User: The target is DNA polymerase III subunit chi from Sphingomonadaceae, and the binder is a 94-residue minibinder.
Target sequence: MARVDFYHLTRDPAPLVLARLAERVLTSGDRLLVVSGERAISETVDAALWAAIPESFLAHMPAGSPLAEQVHEPVILADNLELVGPSAPSIVALADGQWRDEALGFARTLFLFDGSRIDEARAAWRSLSKREGISCHYWKQDDAGRWKEGP
Starting binder sequence: SKKKIKEIEKTLKEIRKVLSREDLASKKSEKELKKNSARLLDLAVELGLPKFAEQLLKVMGAIHKFFRYGERDVEKLKKLFKELEKVFKKVISQ

A model of the two together, with the target as the first chain:
């Protein structure tokens, strides 16, 4: 069963939210693949992770390169979800608001999107909710910044 | 809280001092700026200062490019940092 968490960004920008999520993933002993196809987003995500986690915990995949079995760092920044080998992370974060069906190959997907991508997020929700073996959860920040599961 | 606001003020002063160093390109400067950036990020989230956090990410991006990618644009970095200080003053005056 694949789990997809929809993080609706209404207050904090994606790089900040992702840095916090990465810390939580590391605390639970899991590994995280962070995916963005947009250079500007990748650069700000990289800076946020650089500040938030130990430098040795973060790997950068070259543009267009698949994830190789020799990448063992707990957090990996890449521009694609292509997996090569058995050491793939169990959790993927889609940091650019662009849904990718390949994420369903991971045990858990963290789909981060803001209002500019709301229509794409809704389309993904409708499609995934029809599929057996997929659990979808919606998260939004309250006025105090706490993440609350929605309906 | 007033304590966390004062800590932002202190951390901003520390960054200003580092940016004025002749040895800004040193590993010591990088370590200090990374620590200060991480602390400001935590404080911005804890206090709910999204405008401050947005500008902080721009400053962090410039610092990151300076040390990890060799983009030695000190003028841009100082300009972005001055803007961060302006945003902070605006946010706390309301």
What is this target, and what does its binding site look like?

Advisor: Chi is an accessory subunit of the bacterial replicative DNA polymerase, and the sequence shown may be just one domain of it. The site is mixed. Target residues Leu16, Ala47, Ala48, Trp50 and Ala51 form a greasy surface on helices, with Pro13 and Pro15 at one edge. Charges surround it: Arg11 and Arg20 are positive, while Glu43, Asp46 and Glu55 are negative.

The binder uses its second and third helices. On helix 2, Lys34 hydrogen-bonds to the backbone of Trp50, Leu41 rests on Leu16, and Val45 adds a backbone hydrogen bond to Arg11. On helix 3, Leu57 covers the prolines, Met60 meets Ala47, and His64, Lys65, Arg68 and Tyr69 face the acidic residues.

All structures and binding outcomes here are computed, none measured. A mutant's swaps are kept only if it is predicted to beat the best design so far; otherwise all are dropped.

User: Take p.Val45Leu/p.Gly48Asp/p.Arg68Tyr. Val45 touches Leu16, Gly48 is in the loop near Arg11, and Arg68 pairs with Glu55.

Advisor: This mutant is predicted to destabilize the complex. The model finds no reliable binding arrangement, so the new contacts can't be read. Losing the positive charge opposite the target's Glu55 is a plausible cost, but three swaps came together and none can be singled out.

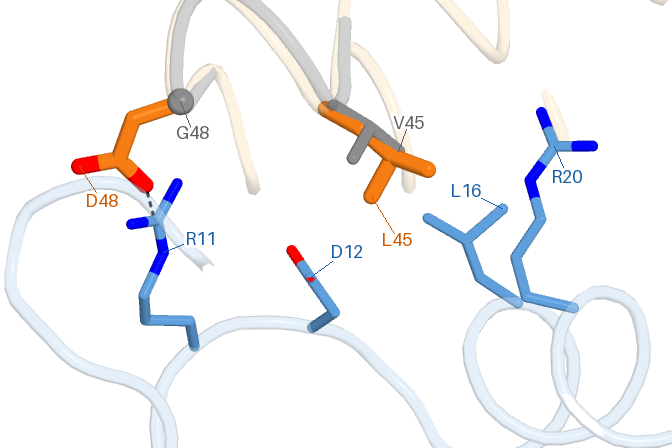
Close-up of p.Val45Leu and p.Gly48Asp near target residues Arg11, Asp12, Leu16 and Arg20, with old side chains gray, new ones orange and target residues blue. Dashes in these pictures mark polar contacts in a single prediction; the description keeps to bonds found in a majority of the models.

User: What about p.Val45Asn/p.Arg68Gln, at two of the same positions?

Advisor: A large predicted loss. Again the model commits to no pose. Asn is polar where Val met the greasy side chain of Leu16, and Gln cannot form the charge pair Arg68 made with Glu55. Either could contribute, and the pair doesn't separate them.

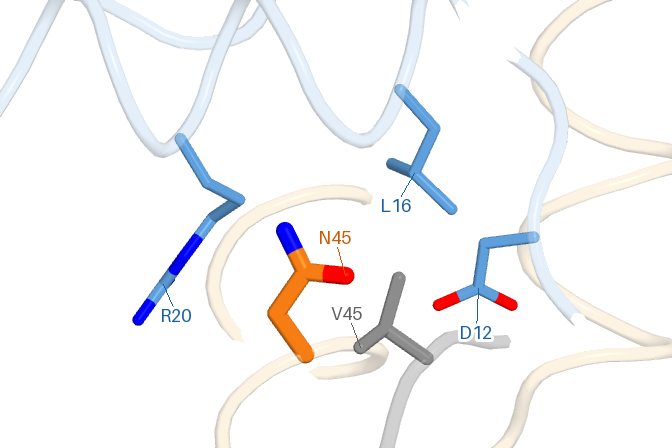
Close-up of p.Val45Asn with target residues Asp12, Leu16 and Arg20.

User: Next, p.Leu41Tyr/p.Gly48Asn. Leu41 sits mid-helix 2 against Leu16, and Gly48 only grazes Arg11.

Advisor: The swaps are predicted to be strongly damaging together, with no dependable pose to inspect. Tyr is bulkier and more polar than Leu, which may suit the contact with Leu16 poorly. How much the loop swap adds is unknown.

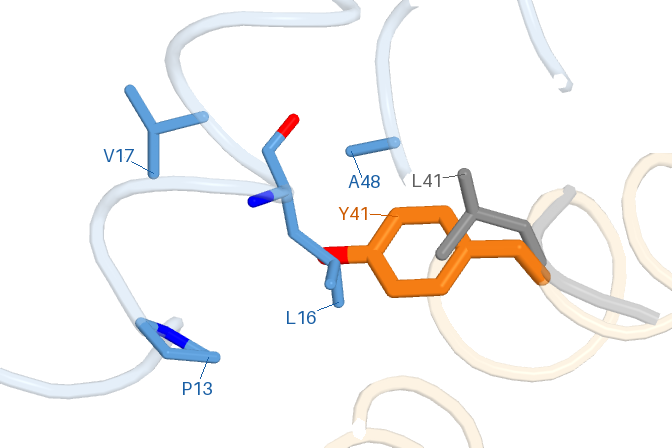
Close-up of p.Leu41Tyr, laid onto the earlier design's pose, with target residues Pro13, Leu16, Val17 and Ala48.

User: And p.Glu30Leu/p.Met60Ala/p.His64Tyr? Glu30 lies at the edge near Trp50, Met60 covers Ala47, and His64 reaches Asp46, Ala47 and Trp50.

Advisor: This mutant is predicted to destabilize the complex severely, and its binding mode is left unresolved. Ala is much smaller than Met, so it probably gives up cover over Ala47. Tyr at 64 and Leu at 30 changed too, so the blame stays shared.

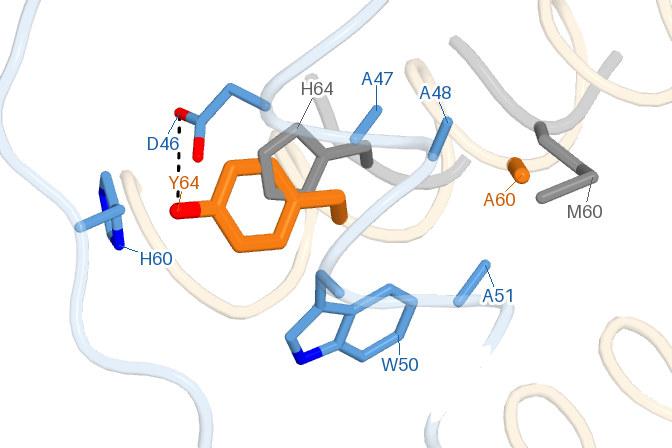
Close-up of p.His64Tyr and p.Met60Ala with target residues Asp46, Ala47, Ala48, Trp50, Ala51 and His60.

User: Now p.Gln55Glu/p.Met60Ile. Gln55 has no steady contact with the target; Met60 is the residue over Ala47.

Advisor: A large predicted gain, and both swaps are carried forward. Ile60 keeps Ala47 and also reaches Trp50 and Ala51, a greasy side chain on a greasy patch. Nearby, the binder's Ala53 now meets Pro13 and Leu57 adds Thr44. Glu55 still has no steady contact, so the visible changes point to Ile60, though the swaps weren't tested apart.

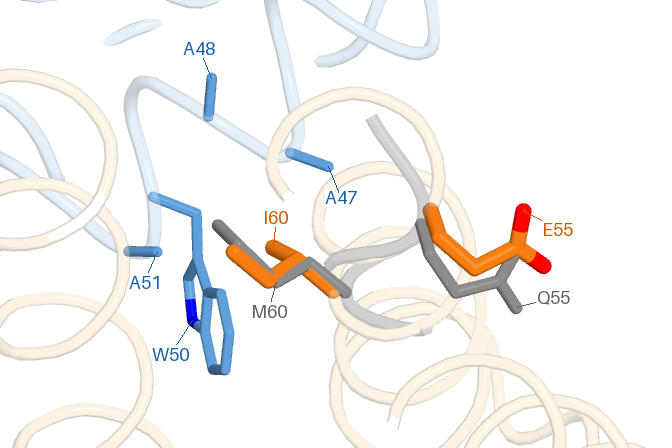
Close-up of p.Met60Ile and p.Gln55Glu with target residues Ala47, Ala48, Trp50 and Ala51.

User: On that design, p.Ala38Val/p.Pro50Tyr: Ala38 lies lightly against Ala51, and Pro50, at the start of helix 3, is close to Arg11.

Advisor: Together they are predicted to be highly damaging, and no trustworthy pose emerges. Both new side chains are larger than the ones they replace, so crowding is a possible cause, but there are no contacts to confirm it.

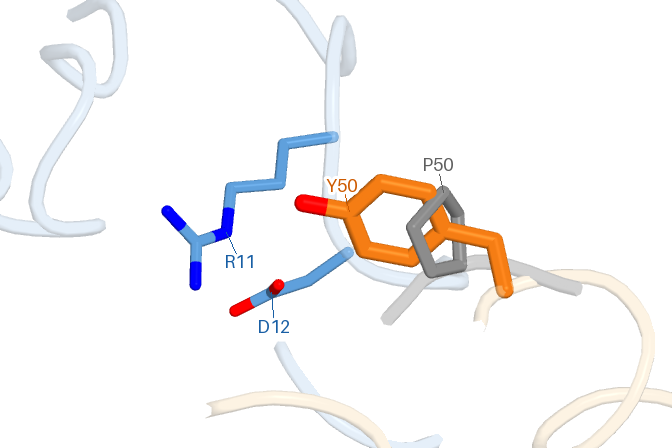
Close-up of p.Pro50Tyr with target residues Arg11 and Asp12.

User: How does p.Pro50Asp/p.Leu57Phe do? Leu57 covers Pro13, Pro15 and Thr44.

Advisor: Much worse, by prediction. Asp50 lands near the target's Asp12, and two negative charges should repel. Phe57 keeps Pro15 and Thr44 but loses Pro13, which Ala53 also leaves, and Val45 loses its backbone hydrogen bond to Arg11. A new hydrogen bond from Lys34 to the backbone of Ile53 evidently doesn't compensate.

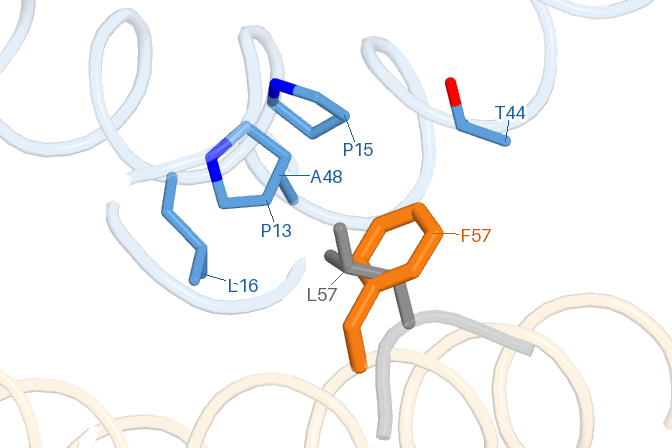
Close-up of p.Leu57Phe with target residues Pro13, Pro15, Leu16, Thr44 and Ala48.

User: Then p.Leu41Phe/p.Gly48Asn, with an aromatic ring over Leu16 and Asn in the loop by Arg11.

Advisor: The complex is predicted to be strongly destabilized, although the listed contacts look richer. Phe41 touches Leu16 and Ala48, and Asn48 hydrogen-bonds to Arg11. One warning sign is the binder's Glu30, now close to the target's Glu55, where like charges should repel. That seems thin for so large a loss, which the contacts don't fully explain.

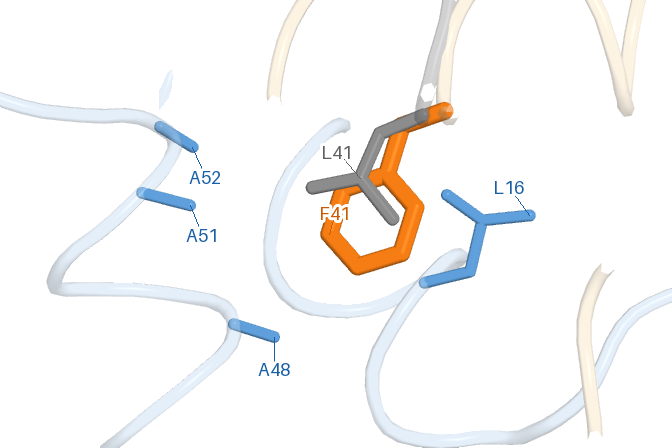
Close-up of p.Leu41Phe with target residues Leu16, Ala48, Ala51 and Ala52.

User: What does p.Ala38Val/p.Glu46Lys do? Glu46 is on helix 2, at the fringe near Arg11.

Advisor: It is predicted to be very damaging. Val38 makes only light contact with Ala51 and Ala52, and Ile60 loses Ala51. Lys46 puts a positive charge near the positive Arg11, where Glu had the opposite charge, a likely penalty. Lys34 gains Ala51 and Glu54 gains Pro13, without rescuing the mutant.

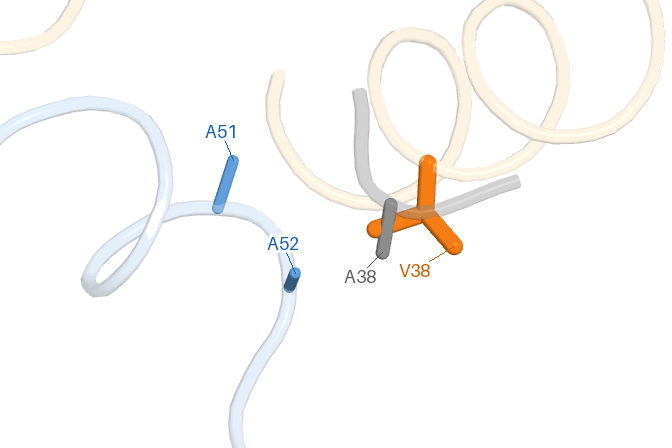
Close-up of p.Ala38Val with target residues Ala51 and Ala52.

User: Consider p.Leu47His/p.Ala53Ile. Leu47 ends helix 2 near Arg11, and Ala53 rests on Pro13.

Advisor: Another large predicted loss. Ile53 still meets Pro13, so the extra size buys no new partner. His47 has no steady contact, and Val45 comes away from Leu16. Ala38 picks up the target's Pro54. Losing greasy contact at Leu16 may matter, but which swap causes it isn't clear.

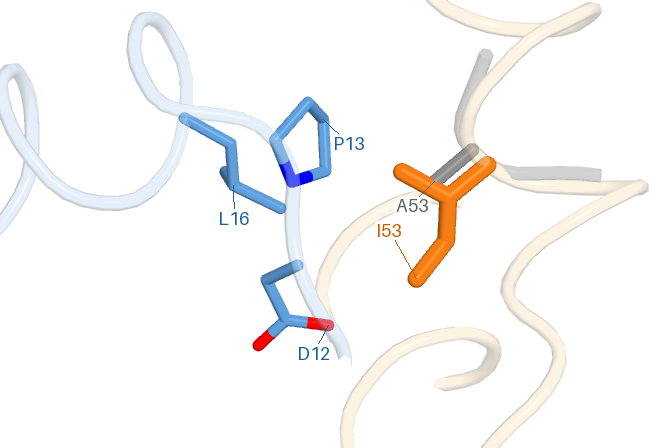
Close-up of p.Ala53Ile with target residues Asp12, Pro13 and Leu16.

User: Try p.Ala44Ser/p.Val45Ile/p.Gly61Leu. Ala44 skims Arg11, Val45 touches Leu16 and Arg20, and Gly61 is on helix 3 beside Ala47.

Advisor: This triple is predicted to be advantageous, a plain gain, and all three swaps carry forward. Ile45 keeps Val45's contacts and its backbone hydrogen bond to Arg11. Ser44 still makes only light contact. The clearest change is Leu61, which now covers Glu43 and Ala47 where Gly had no side chain to offer. That probably helps, though the triple can't prove it. Glu54 also meets Pro13.

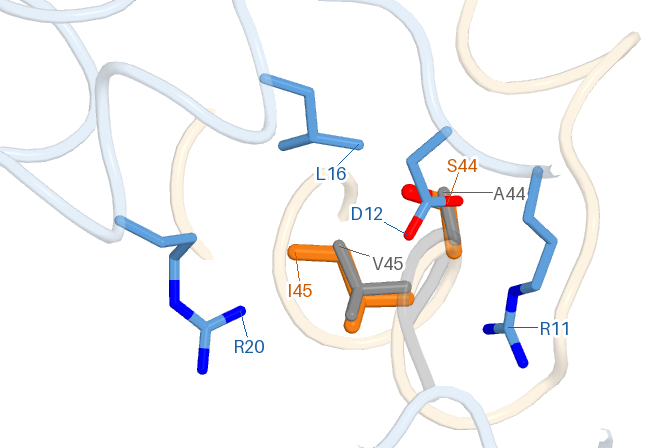
Close-up of p.Val45Ile and p.Ala44Ser with target residues Arg11, Asp12, Leu16 and Arg20.

User: With those in place, p.Glu30Tyr/p.Leu57Lys: a ring near Trp50, and a charge where Leu57 covers the prolines.

Advisor: The mutant is predicted to destabilize the complex greatly, and the model offers no firm pose. Lys carries a charge into a spot where Leu met Pro13 and Pro15, a likely mismatch. Tyr30 may play a part too.

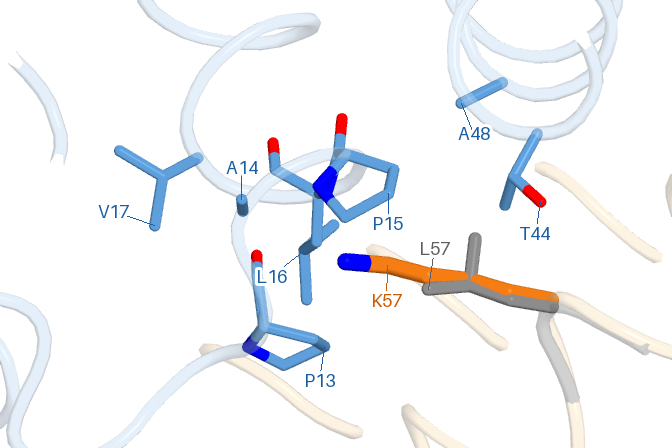
Close-up of p.Leu57Lys, laid onto the earlier design's pose, with target residues Pro13, Ala14, Pro15, Leu16, Val17, Thr44 and Ala48.

User: And p.His64Ile/p.Arg68Ile? In the best design so far, His64 lies over Asp46, Ala47 and Trp50, while Arg68 forms a salt bridge with Asp46.

Advisor: A severe predicted loss. Ile64 keeps Ala47 and Trp50 but not Asp46, and Ile68 only brushes Trp50. The acidic Asp46 thus loses its charge partner, which probably costs binding in the model. Contacts to Pro13 from Ala53 and Leu57 go as well, as does Leu61's to Ala47; Leu57 gains Ala48.

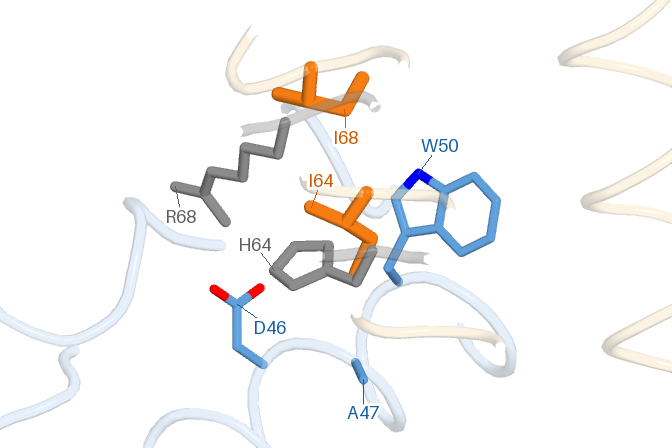
Close-up of p.His64Ile and p.Arg68Ile with target residues Asp46, Ala47 and Trp50.

User: What of p.Leu41Phe/p.Leu61Phe, one ring on each helix?

Advisor: Together they are predicted to be badly damaging, and the pose is too uncertain to interpret. Phe is bulkier than Leu, so both positions may lack room for a ring, but that is a guess without contacts behind it.

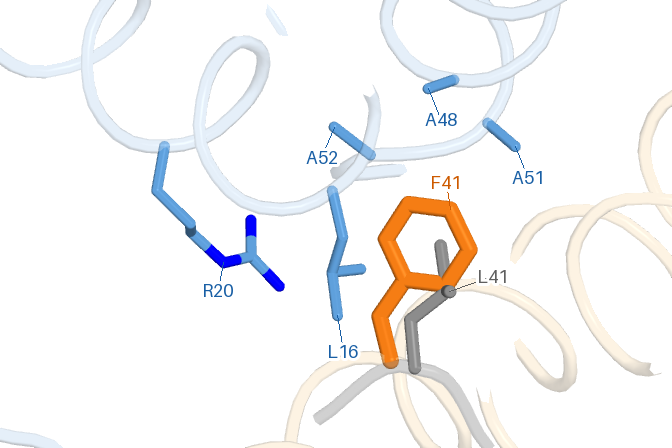
Close-up of p.Leu41Phe with target residues Leu16, Arg20, Ala48, Ala51 and Ala52.

User: How about p.Glu54Leu/p.Leu61Met/p.Arg68His? Glu54 touches Pro13, Leu61 covers Glu43 and Ala47, and Arg68 pairs with Asp46.

Advisor: The predicted effect is a plain loss. Leu54 and Met61 keep the same partners as before. The visible change is His68, which hydrogen-bonds to Trp50 and rests on it but no longer makes the salt bridge with Asp46. That lost charge pair is the likeliest reason, though not an isolated one.

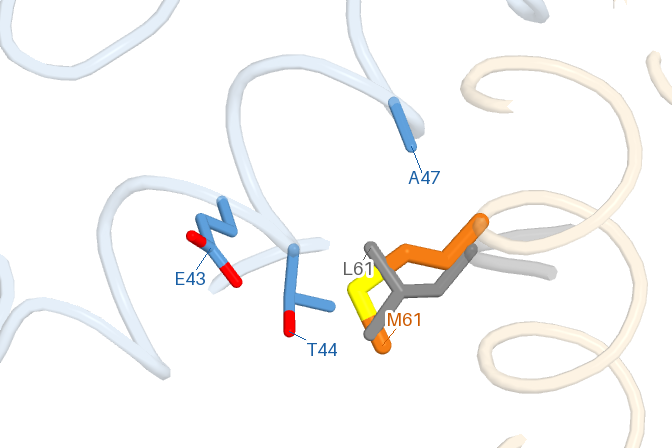
Close-up of p.Leu61Met with target residues Glu43, Thr44 and Ala47.

User: Now p.Lys34Gln/p.Leu41Met. Lys34 holds the backbone of Trp50, and Leu41 sits on Leu16.

Advisor: The pair is predicted to stabilize the complex, a plain gain, and both swaps are kept. Gln34 retains the hydrogen bond to the Trp50 backbone and adds Ala51. Met41 keeps Leu16 and adds Ala48. Some contacts go: Ile45 with Arg20, Glu54 with Pro13 and Ile60 with Ala51. Long, uncharged side chains seem to suit this greasy stretch, but the two swaps' shares are unknown.

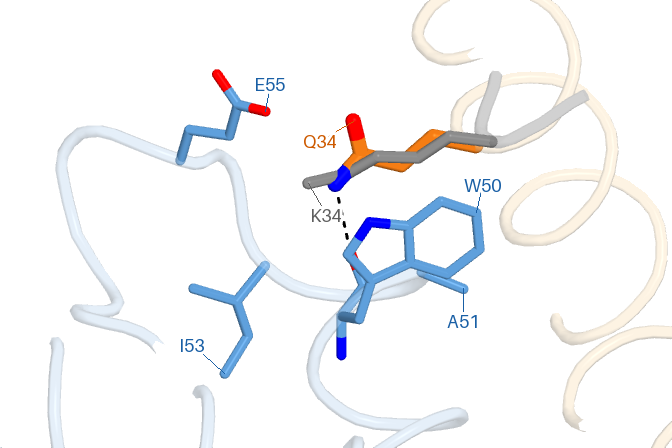
Close-up of p.Lys34Gln with target residues Trp50, Ala51, Ile53 and Glu55.

User: Which design comes out best overall, and what does this target want from a binder?

Advisor: That last mutant is the overall best, and is predicted to bind far better than the start. It carries p.Lys34Gln/p.Leu41Met/p.Ala44Ser/p.Val45Ile/p.Gln55Glu/p.Met60Ile/p.Gly61Leu.
Final binder sequence: SKKKIKEIEKTLKEIRKVLSREDLASKKSEKELQKNSARLMDLSIELGLPKFAEELLKVILAIHKFFRYGERDVEKLKKLFKELEKVFKKVISQ

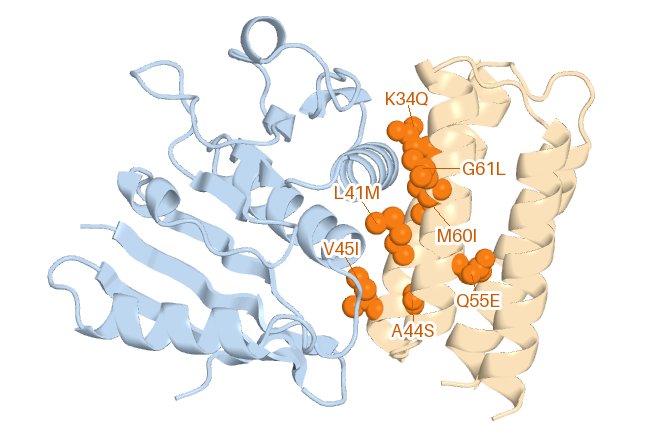
The whole final complex, target pale blue and binder pale orange, with side chains that differ from the start shown as orange spheres.

The predictions favor a greasy core with charged and polar contacts around it. At 60, Ile over Ala47 and Trp50 is favored, while Ala came with a large loss. At 57, Leu suits Pro13, Pro15 and Thr44; mutants with Phe or Lys did much worse. At 41, Met appears in the best design, while every mutant with Phe or Tyr fell far behind. At 45, Ile is favored against Leu16; the mutants with Asn and Leu lost ground, so being greasy may not be enough. At 61, Leu was in a gain, Phe and Met in losses.

Around that core, Gln34 holds the Trp50 backbone. His64 covers Asp46, Ala47 and Trp50, and neither Tyr nor Ile came with a gain there. Arg68 is worth keeping: Tyr, Gln, Ile and His all came in losing mutants. Its modelled partner shifts, from Glu55 to Asp46 and, in the final design, the backbone of His60. Asp42 pairs with Arg20, Lys65 with Glu43, and Tyr69 meets Pro62 and the Ala63 backbone; these three were never varied.

The predictions advise against negative charge beside Asp12, positive charge beside Arg11, and extra bulk at 38, where Val twice accompanied large losses. Most swaps were tested in groups, so these are leanings about single positions, not proofs.